User: The target is a STAS domain-containing protein from Adhaeribacter, possibly just one domain of it, and the binder is an antibody Fv.

Target: MEINTYLKQDHYLISISGDIDSDKLIYLNNNLDKCLEVSTPAILIDCNHLTHVCVAGLRSLLRYQKLFQNQNKVIVLFGLQPKLEAVFFETGLDRFISLASSYNQALNLIRRN

Starting design: VH: QVQLQQSGPELVRPGASVKMSCKASGYVSNLPYVHWVKQRPGQALEWIGMIHIGRLYVTLNQKFRGKATLNVDKSSNTAYMQLSSLTSEDSAVYYCARVGTYLEYWGQGTTLTVSS VL: DIQMTQSPASLSASVGETVTITCRASENVDYALTWYQQKQGKSPQLLVYNAENLAEGVPSRFSGSGSGTQFSLKINSLQPEDFGGYFCQHVFLSPFTFGGGTKLEVK

Predicted structure:
Amino acid sequence: MEINTYLKQDHYLISISGDIDSDKLIYLNNNLDKCLEVSTPAILIDCNHLTHVCVAGLRSLLRYQKLFQNQNKVIVLFGLQPKLEAVFFETGLDRFISLASSYNQALNLIRRN
Amino acid sequence: QVQLQQSGPELVRPGASVKMSCKASGYVSNLPYVHWVKQRPGQALEWIGMIHIGRLYVTLNQKFRGKATLNVDKSSNTAYMQLSSLTSEDSAVYYCARVGTYLEYWGQGTTLTVSS
Amino acid sequence: DIQMTQSPASLSASVGETVTITCRASENVDYALTWYQQKQGKSPQLLVYNAENLAEGVPSRFSGSGSGTQFSLKINSLQPEDFGGYFCQHVFLSPFTFGGGTKLEVK
Repeated sequence: MEINTYLKQDHYLISISGDIDSDKLIYLNNNLDKCLEVSTPAILIDCNHLTHVCVAGLRSLLRYQKLFQNQNKVIVLFGLQPKLEAVFFETGLDRFISLASSYNQALNLIRRN
Repeated sequence: QVQLQQSGPELVRPGASVKMSCKASGYVSNLPYVHWVKQRPGQALEWIGMIHIGRLYVTLNQKFRGKATLNVDKSSNTAYMQLSSLTSEDSAVYYCARVGTYLEYWGQGTTLTVSS
Repeated sequence: DIQMTQSPASLSASVGETVTITCRASENVDYALTWYQQKQGKSPQLLVYNAENLAEGVPSRFSGSGSGTQFSLKINSLQPEDFGGYFCQHVFLSPFTFGGGTKLEVK
């Protein structure tokens, strides 16, 4: 699993590649902790190369969504591959976590007034 | 006004099938999920399943596989649940709920009586 | 499946009293816990979402708390309209199971 981050004017962009397995949770959580420290009003997560997320990883995303919401930050995941997107809809996690089909669509979501 | 309207009561024989409807109007039609819930008299609620209106993903409680079928007609903002191979254990009130991020609206319930 | 154990099943109290209803999840559901009120013969109504957030129009005498596997609903200074049924539900990963319910009756 590889995580790359990019600070933009109105969002913090995180690109995640590979599998989020139980042994990668510390690395994932450390990067999500940094998102709590940035001052941007939105966090965008690029999932185009994200191939798998374990249950504990889904739980971490849910926990951090609440932490971001408490800071009035918007979180959007974009580019989920079809198999992983289906996991979000079949579990109902998209009720808590906003999904977009692309980076441009995610930008449209965070720039709504 | 009623924003989530369920179909009327049903009296059916064992072995039959029944199809119930759940029609949304106004703001409620924008909420992305329809959930279905069963409640027998004096008993707790049972989650049957849900359908995502936009993506049409269906998720069922394993207990209801082969029993319940969920569908939606987007043009009429109406969700449907079909129950098959009915027995007396299926006699209950069935609720639909329209669910979003932090808003939920429940229908009034459809009473199903399965009687020989 | 994640099981919800709700207690007590039945509770008698007087107007003006404070009561607490609890739910325990068999697995960690973080904050994905919802509380409902259900009056006799009526559909459920949302009281609390995300464990601690009051739904629109819910009086401040209701409060939710907890996270992970242990959750509570507290009703301060009971009013006559508060008697009825109460249910918890986890909403983390399907199936979204309900607690067994609590019937709150006037003493």

How does this design sit?

Expert: It rests on a mostly helical surface. Numbering each chain sequentially, heavy-chain Y33, H52 and Y57 gather around target F89 and D94, while CDR-H3 holds target R95. Light-chain CDR-L1 lies along target R59 to K66, and CDR-L3 meets hydrophobic target L62, L93 and F96. All structures and binding effects here come from computation, not measurement.

User: Taking that as the template, what do heavy-chain G100L and light-chain T34P do?

Expert: The modelled interface deteriorates. The G100 backbone hydrogen-bonds to target R95, which T34 only grazes, but this candidate has no reliable pose. Leucine may crowd CDR-H3, or proline may distort CDR-L1.

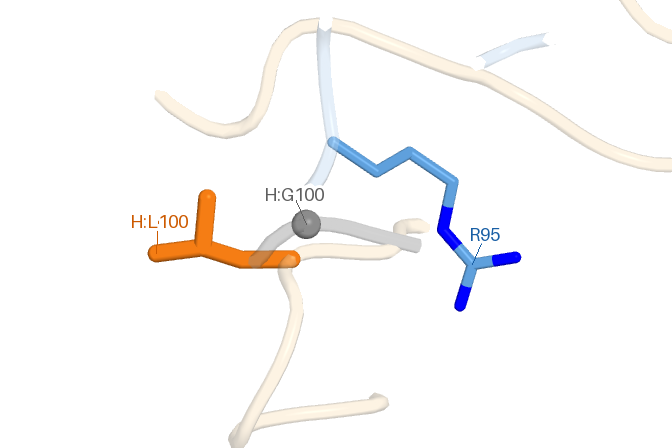
Heavy-chain G100L near target R95, with the old side chain gray, the new one orange and target residues blue. Throughout, dashed lines are the polar contacts of just the one model drawn; only those that persist from model to model count as bonds in the text.

User: What about light-chain D30Q and Y31T?

Expert: Predicted affinity falls, and the placement becomes uncertain. In CDR-L1, D30 touches target R63, while Y31 lies against target L62, K66 and F96 and hydrogen-bonds to Q65. Losing either the charge or the broad ring could be responsible.

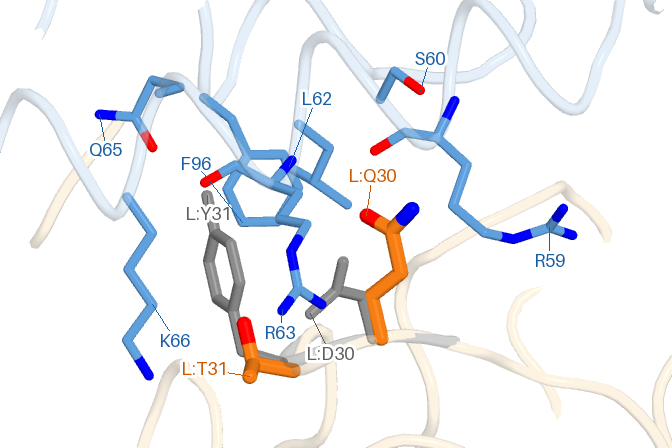
Light-chain D30Q and Y31T, overlaid on the earlier pose, near target R63, K66 and F96.

User: And heavy-chain G100S alone?

Expert: The modelled interface deteriorates, with no dependable pose. Serine is small and has the backbone groups needed to bond with target R95, so the loop may require glycine's flexibility or lack of bulk.

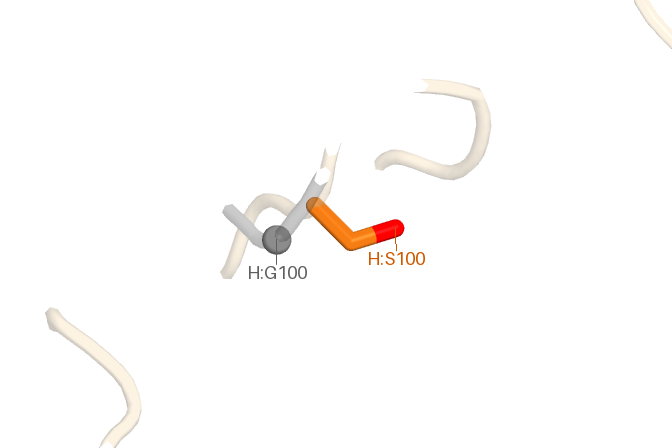
Heavy-chain G100S, with no target residue close enough to draw.

User: How do heavy-chain E104Q and light-chain Y31Q fare?

Expert: Predicted affinity falls. Glutamine cannot make the salt bridge from E104 in CDR-H3 to target R95, nor offer Y31's flat face to target L62 and F96. No convincing pose emerges, and either loss could matter.

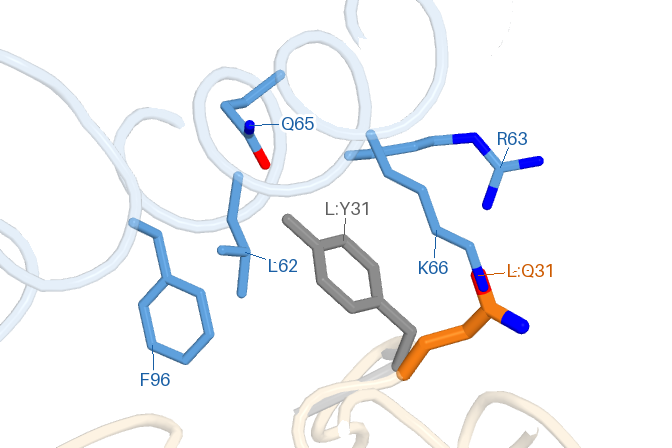
Light-chain Y31Q, overlaid on the earlier pose, near target L62, Q65 and F96.

User: Next, heavy-chain Y57W with light-chain L93Y?

Expert: With these, the modelled interface deteriorates. Y57 in CDR-H2 covers target A86 and F89, and light-chain L93 nestles against target T91 and L93. Both replacements are bulkier, which may explain the unresolved docking.

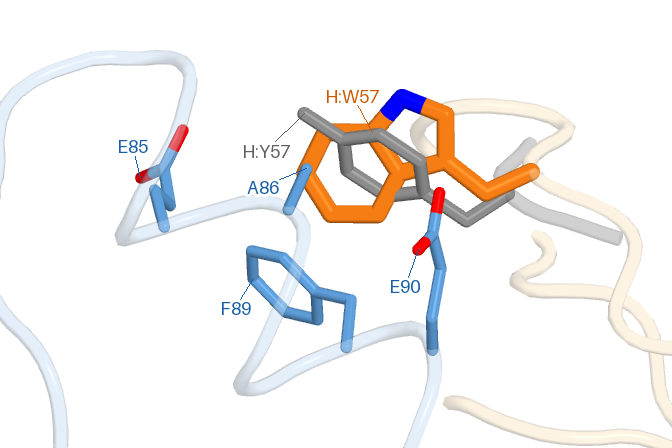
Heavy-chain Y57W, overlaid on the earlier pose, near target A86 and F89.

User: What happens with heavy-chain G100D and light-chain F92Y?

Expert: Predicted affinity falls, and the pose is doubtful. Aspartate could in principle pair with target R95, but it displaces the glycine. Tyrosine meanwhile adds a hydroxyl where F92, in CDR-L3, meets target R59, L62 and L93.

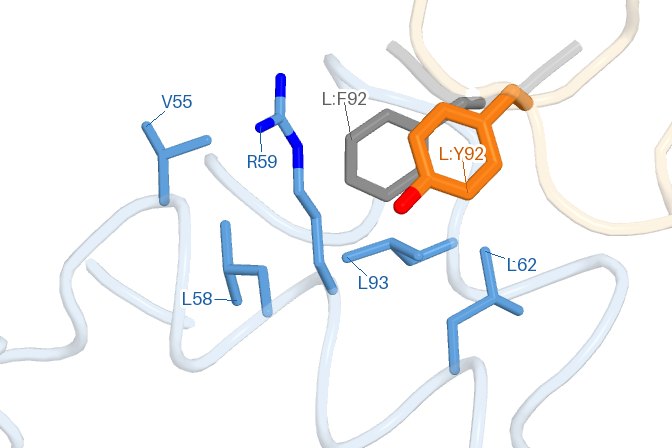
Light-chain F92Y near target R59, L62 and L93.

User: And heavy-chain V58T with T101K?

Expert: The modelled interface improves greatly, making this the template. T101 in CDR-H3 bonded to the target's R95 backbone; the longer lysine lies along R95 and hydrogen-bonds to target S98. Heavy-chain H52 loses its bond to target D94. Position 58 makes no steady contact either way, but could act indirectly, so the credit stays shared.

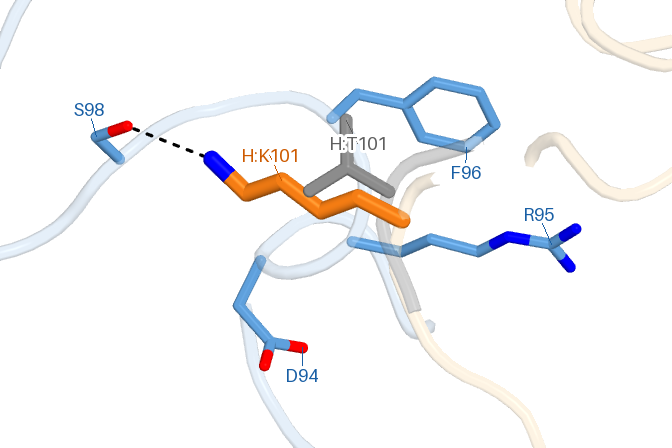
Heavy-chain T101K near target R95 and S98.

User: What of heavy-chain M50L and light-chain Y31F?

Expert: Predicted affinity falls sharply. Phenylalanine still meets target L62 and K66 but loses the Q65 hydrogen bond and the F96 contact. In CDR-H2, M50 brushes target F89 through G92, whereas leucine brushes only F89. Light-chain L93 also slips off target V55 and L93, suggesting a wider loosening.

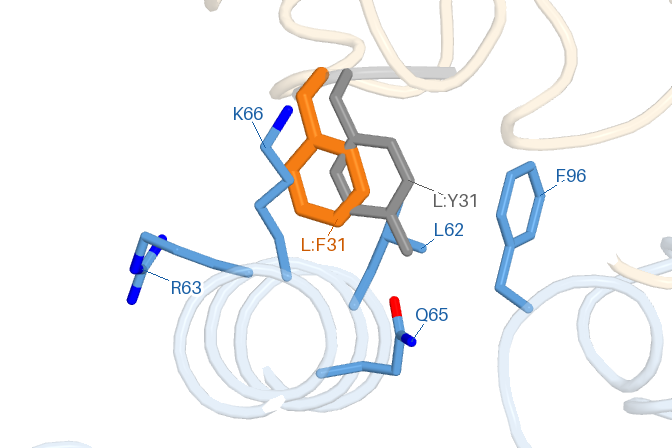
Light-chain Y31F near target L62, Q65, K66 and F96.

User: And light-chain F92Y by itself?

Expert: The modelled interface deteriorates severely, leaving no trustworthy pose. Only a hydroxyl is added, so the hydrophobic patch at target L62 and L93 probably lacks room or a polar partner for it.

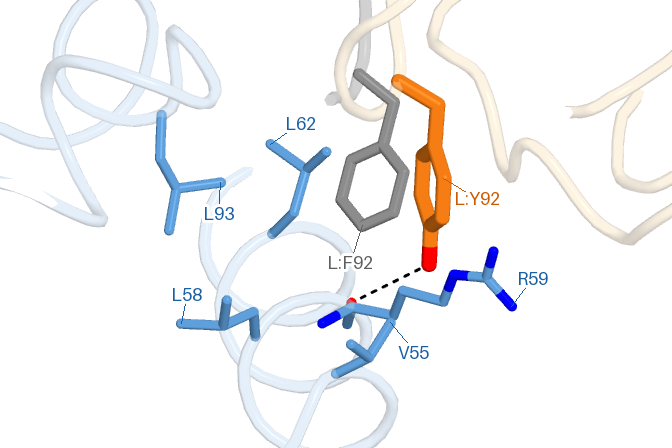
Light-chain F92Y near target L58, L62 and L93.

User: How about heavy-chain Y57H and light-chain Y31R?

Expert: Predicted affinity falls steeply, and the docking is unsettled. Histidine offers less surface to target A86, F89 and E90, while arginine would bring positive charge beside target K66. Either could hurt.

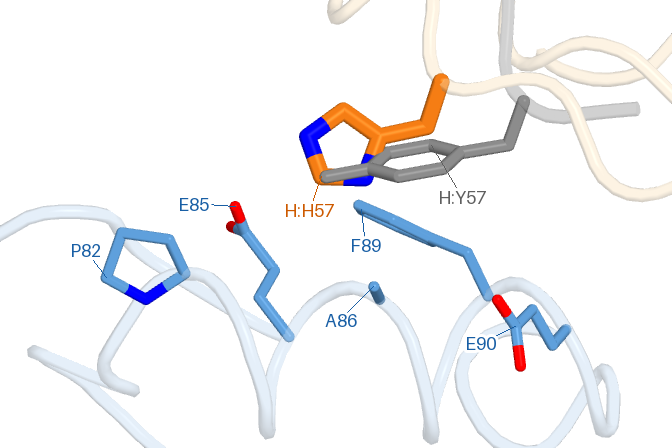
Heavy-chain Y57H near target A86, F89 and E90.

User: Light-chain L93H and F96Y?

Expert: Here the modelled interface deteriorates badly. In CDR-L3, leucine contacts target V55, T91 and L93, and phenylalanine skims target T91 and G92. No firm pose remains; added polarity may not suit this largely nonpolar patch.

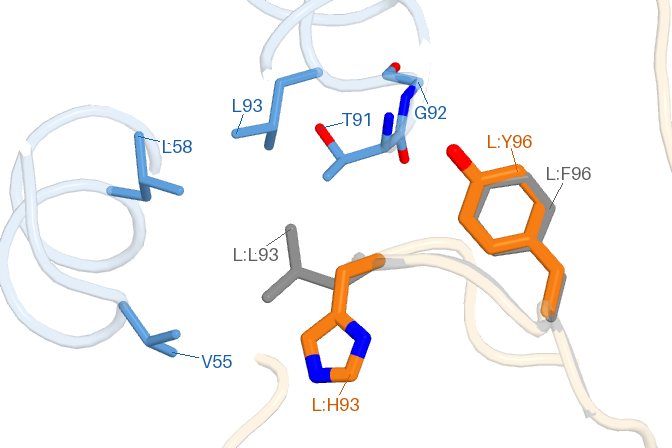
Light-chain L93H and F96Y, overlaid on the earlier pose, near target V55, T91 and L93.

User: What do heavy-chain G100E and light-chain S94L give?

Expert: A large fall in predicted affinity, without a credible pose. The glycine beside target R95 is gone, and leucine lacks the hydroxyl that lets S94 in CDR-L3 bond to the target's E90 backbone.

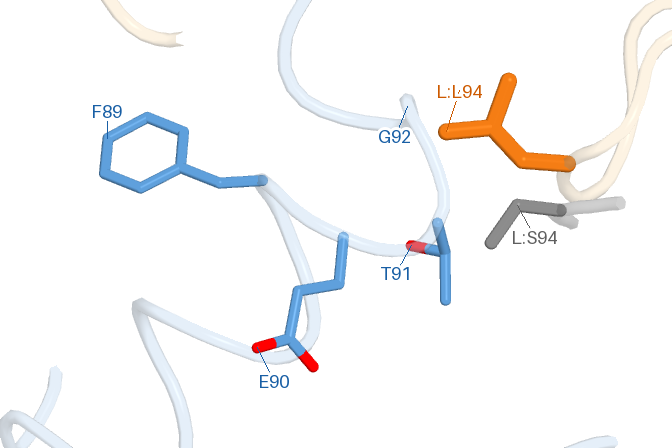
Light-chain S94L near target E90 and T91.

User: And light-chain N28W with Y31Q?

Expert: The modelled interface deteriorates markedly, and the binder cannot be placed with confidence. N28 in CDR-L1 touches target R59 and bonds to it through its backbone. Tryptophan may crowd that spot, while glutamine removes the ring facing target L62 and F96.

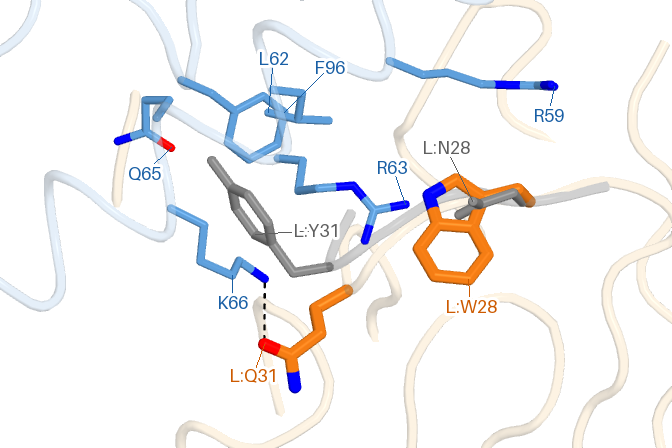
Light-chain N28W and Y31Q near target R59, L62 and F96.

User: What about heavy-chain Y57E and light-chain A32S?

Expert: Predicted affinity falls a long way, with the pose in doubt. Glutamate replaces the ring over target F89 and could be repelled by target E85 and E90. Serine adds polarity where A32 touches target F96.

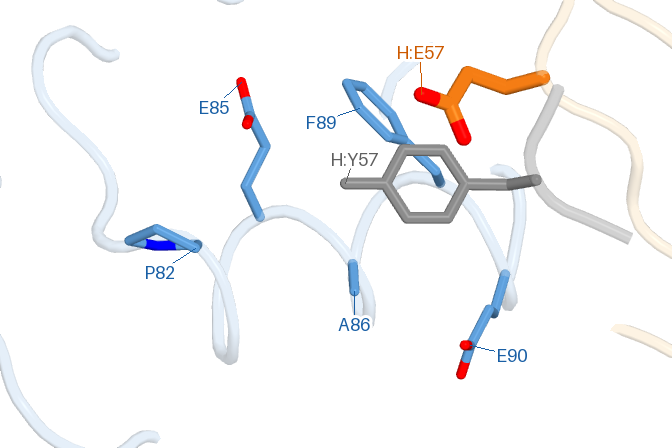
Heavy-chain Y57E near target E85, F89 and E90.

User: Heavy-chain K101N with light-chain S94T?

Expert: Predicted affinity holds about steady, and the template stays. Asparagine gives up the target S98 bond but reaches target R95 through its own backbone. Threonine keeps the bond to the target's E90 backbone and also touches T91. Both may be tolerated, or their effects may cancel.

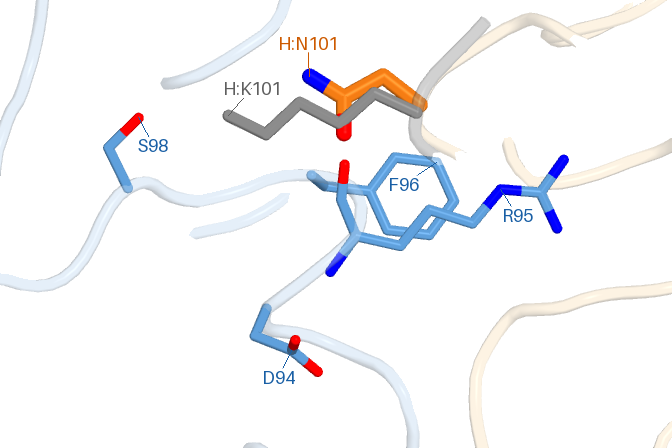
Heavy-chain K101N near target R95 and S98.

User: And heavy-chain Y57G?

Expert: The modelled interface deteriorates. Glycine makes no steady contact, giving up target A86, F89 and E90, and light-chain L93 loses touch with target L93. This single mutation suggests that the tyrosine's coverage of the helix matters.

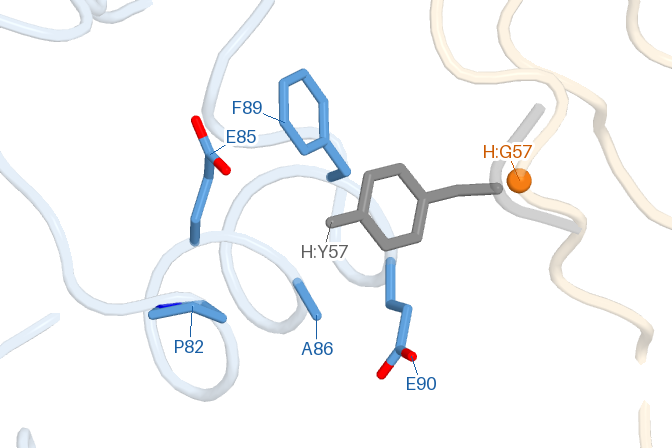
Heavy-chain Y57G near target A86, F89 and E90.

User: What does heavy-chain T59K do?

Expert: Predicted affinity rises substantially, and this becomes the template. The CDR-H2 threonine's bond to the target's E90 backbone disappears, but lysine lies against both F89 and E90. Heavy-chain M50 settles onto those residues too, and heavy-chain Y33 trades its bond to the F89 backbone for packing. Closer fit may explain the gain; positive charge could help, though no salt bridge to E90 appears.

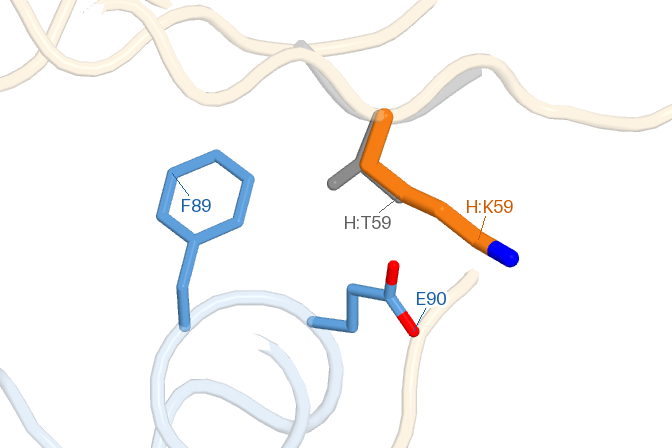
Heavy-chain T59K near target F89 and E90.

User: And heavy-chain R55K with light-chain D30E?

Expert: The modelled interface improves, so both mutations join the template. In CDR-H2, lysine keeps the salt bridge to target E85 and also rests against it. Glutamate loses aspartate's bridge to target R63 but extends across R59, L62 and R63, and heavy-chain K101 gains contact with target F96. Broader packing may help, though neither mutation is isolated.

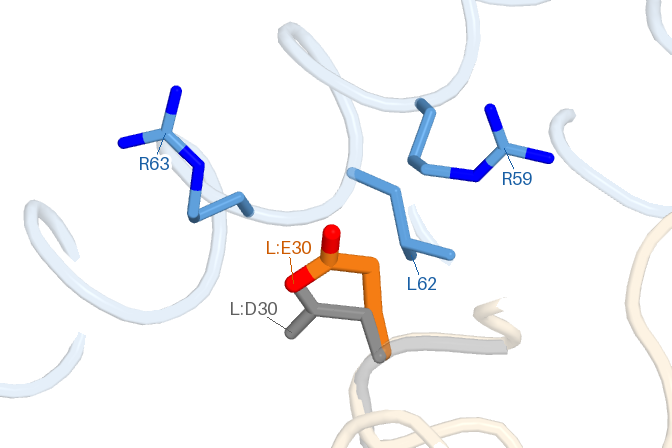
Light-chain D30E near target R59, L62 and R63.

User: Which design comes out best overall?

Expert: That last candidate, which carries heavy-chain R55K, V58T, T59K and T101K plus light-chain D30E. Its modelled interface is confident and much improved over the start.

Final design: VH: QVQLQQSGPELVRPGASVKMSCKASGYVSNLPYVHWVKQRPGQALEWIGMIHIGKLYTKLNQKFRGKATLNVDKSSNTAYMQLSSLTSEDSAVYYCARVGKYLEYWGQGTTLTVSS VL: DIQMTQSPASLSASVGETVTITCRASENVEYALTWYQQKQGKSPQLLVYNAENLAEGVPSRFSGSGSGTQFSLKINSLQPEDFGGYFCQHVFLSPFTFGGGTKLEVK

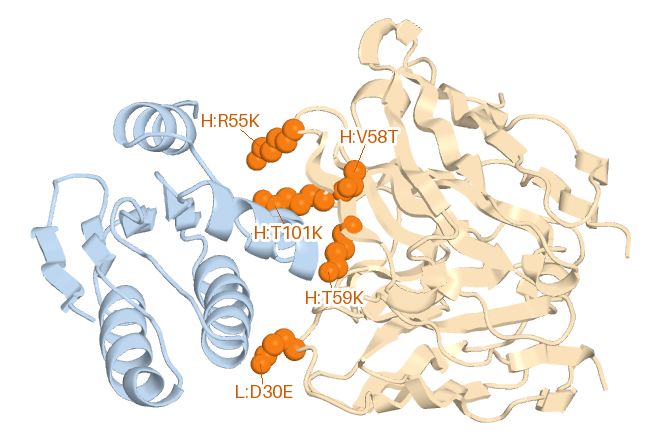
The final complex, with the target pale blue, the binder pale orange and side chains that differ from the start as orange spheres.

User: So what does this target want from a binder?

Expert: The predictions favor hydrophobic and aromatic coverage, edged with complementary charges. Target F89 and its neighbors suit heavy-chain Y33, M50 and Y57, with lysine at 59 beside target E90 and a positive side chain at 55 for target E85. Target R95 is held by heavy-chain G100 and E104, with lysine or perhaps asparagine at 101.

On the light chain, they favor F92 and L93 against the patch around target V55, L58 and L62, a small hydroxyl-bearing residue at 94 for the target's E90 backbone, and acidic residues at 30 and 52 near target R63 and K66. Y31, over target L62 and F96, looks worth keeping, though it only changes alongside other mutations.

The clearest things to avoid, according to the predictions, are replacing heavy-chain G100, stripping the side chain from heavy-chain Y57 and adding a hydroxyl to light-chain F92.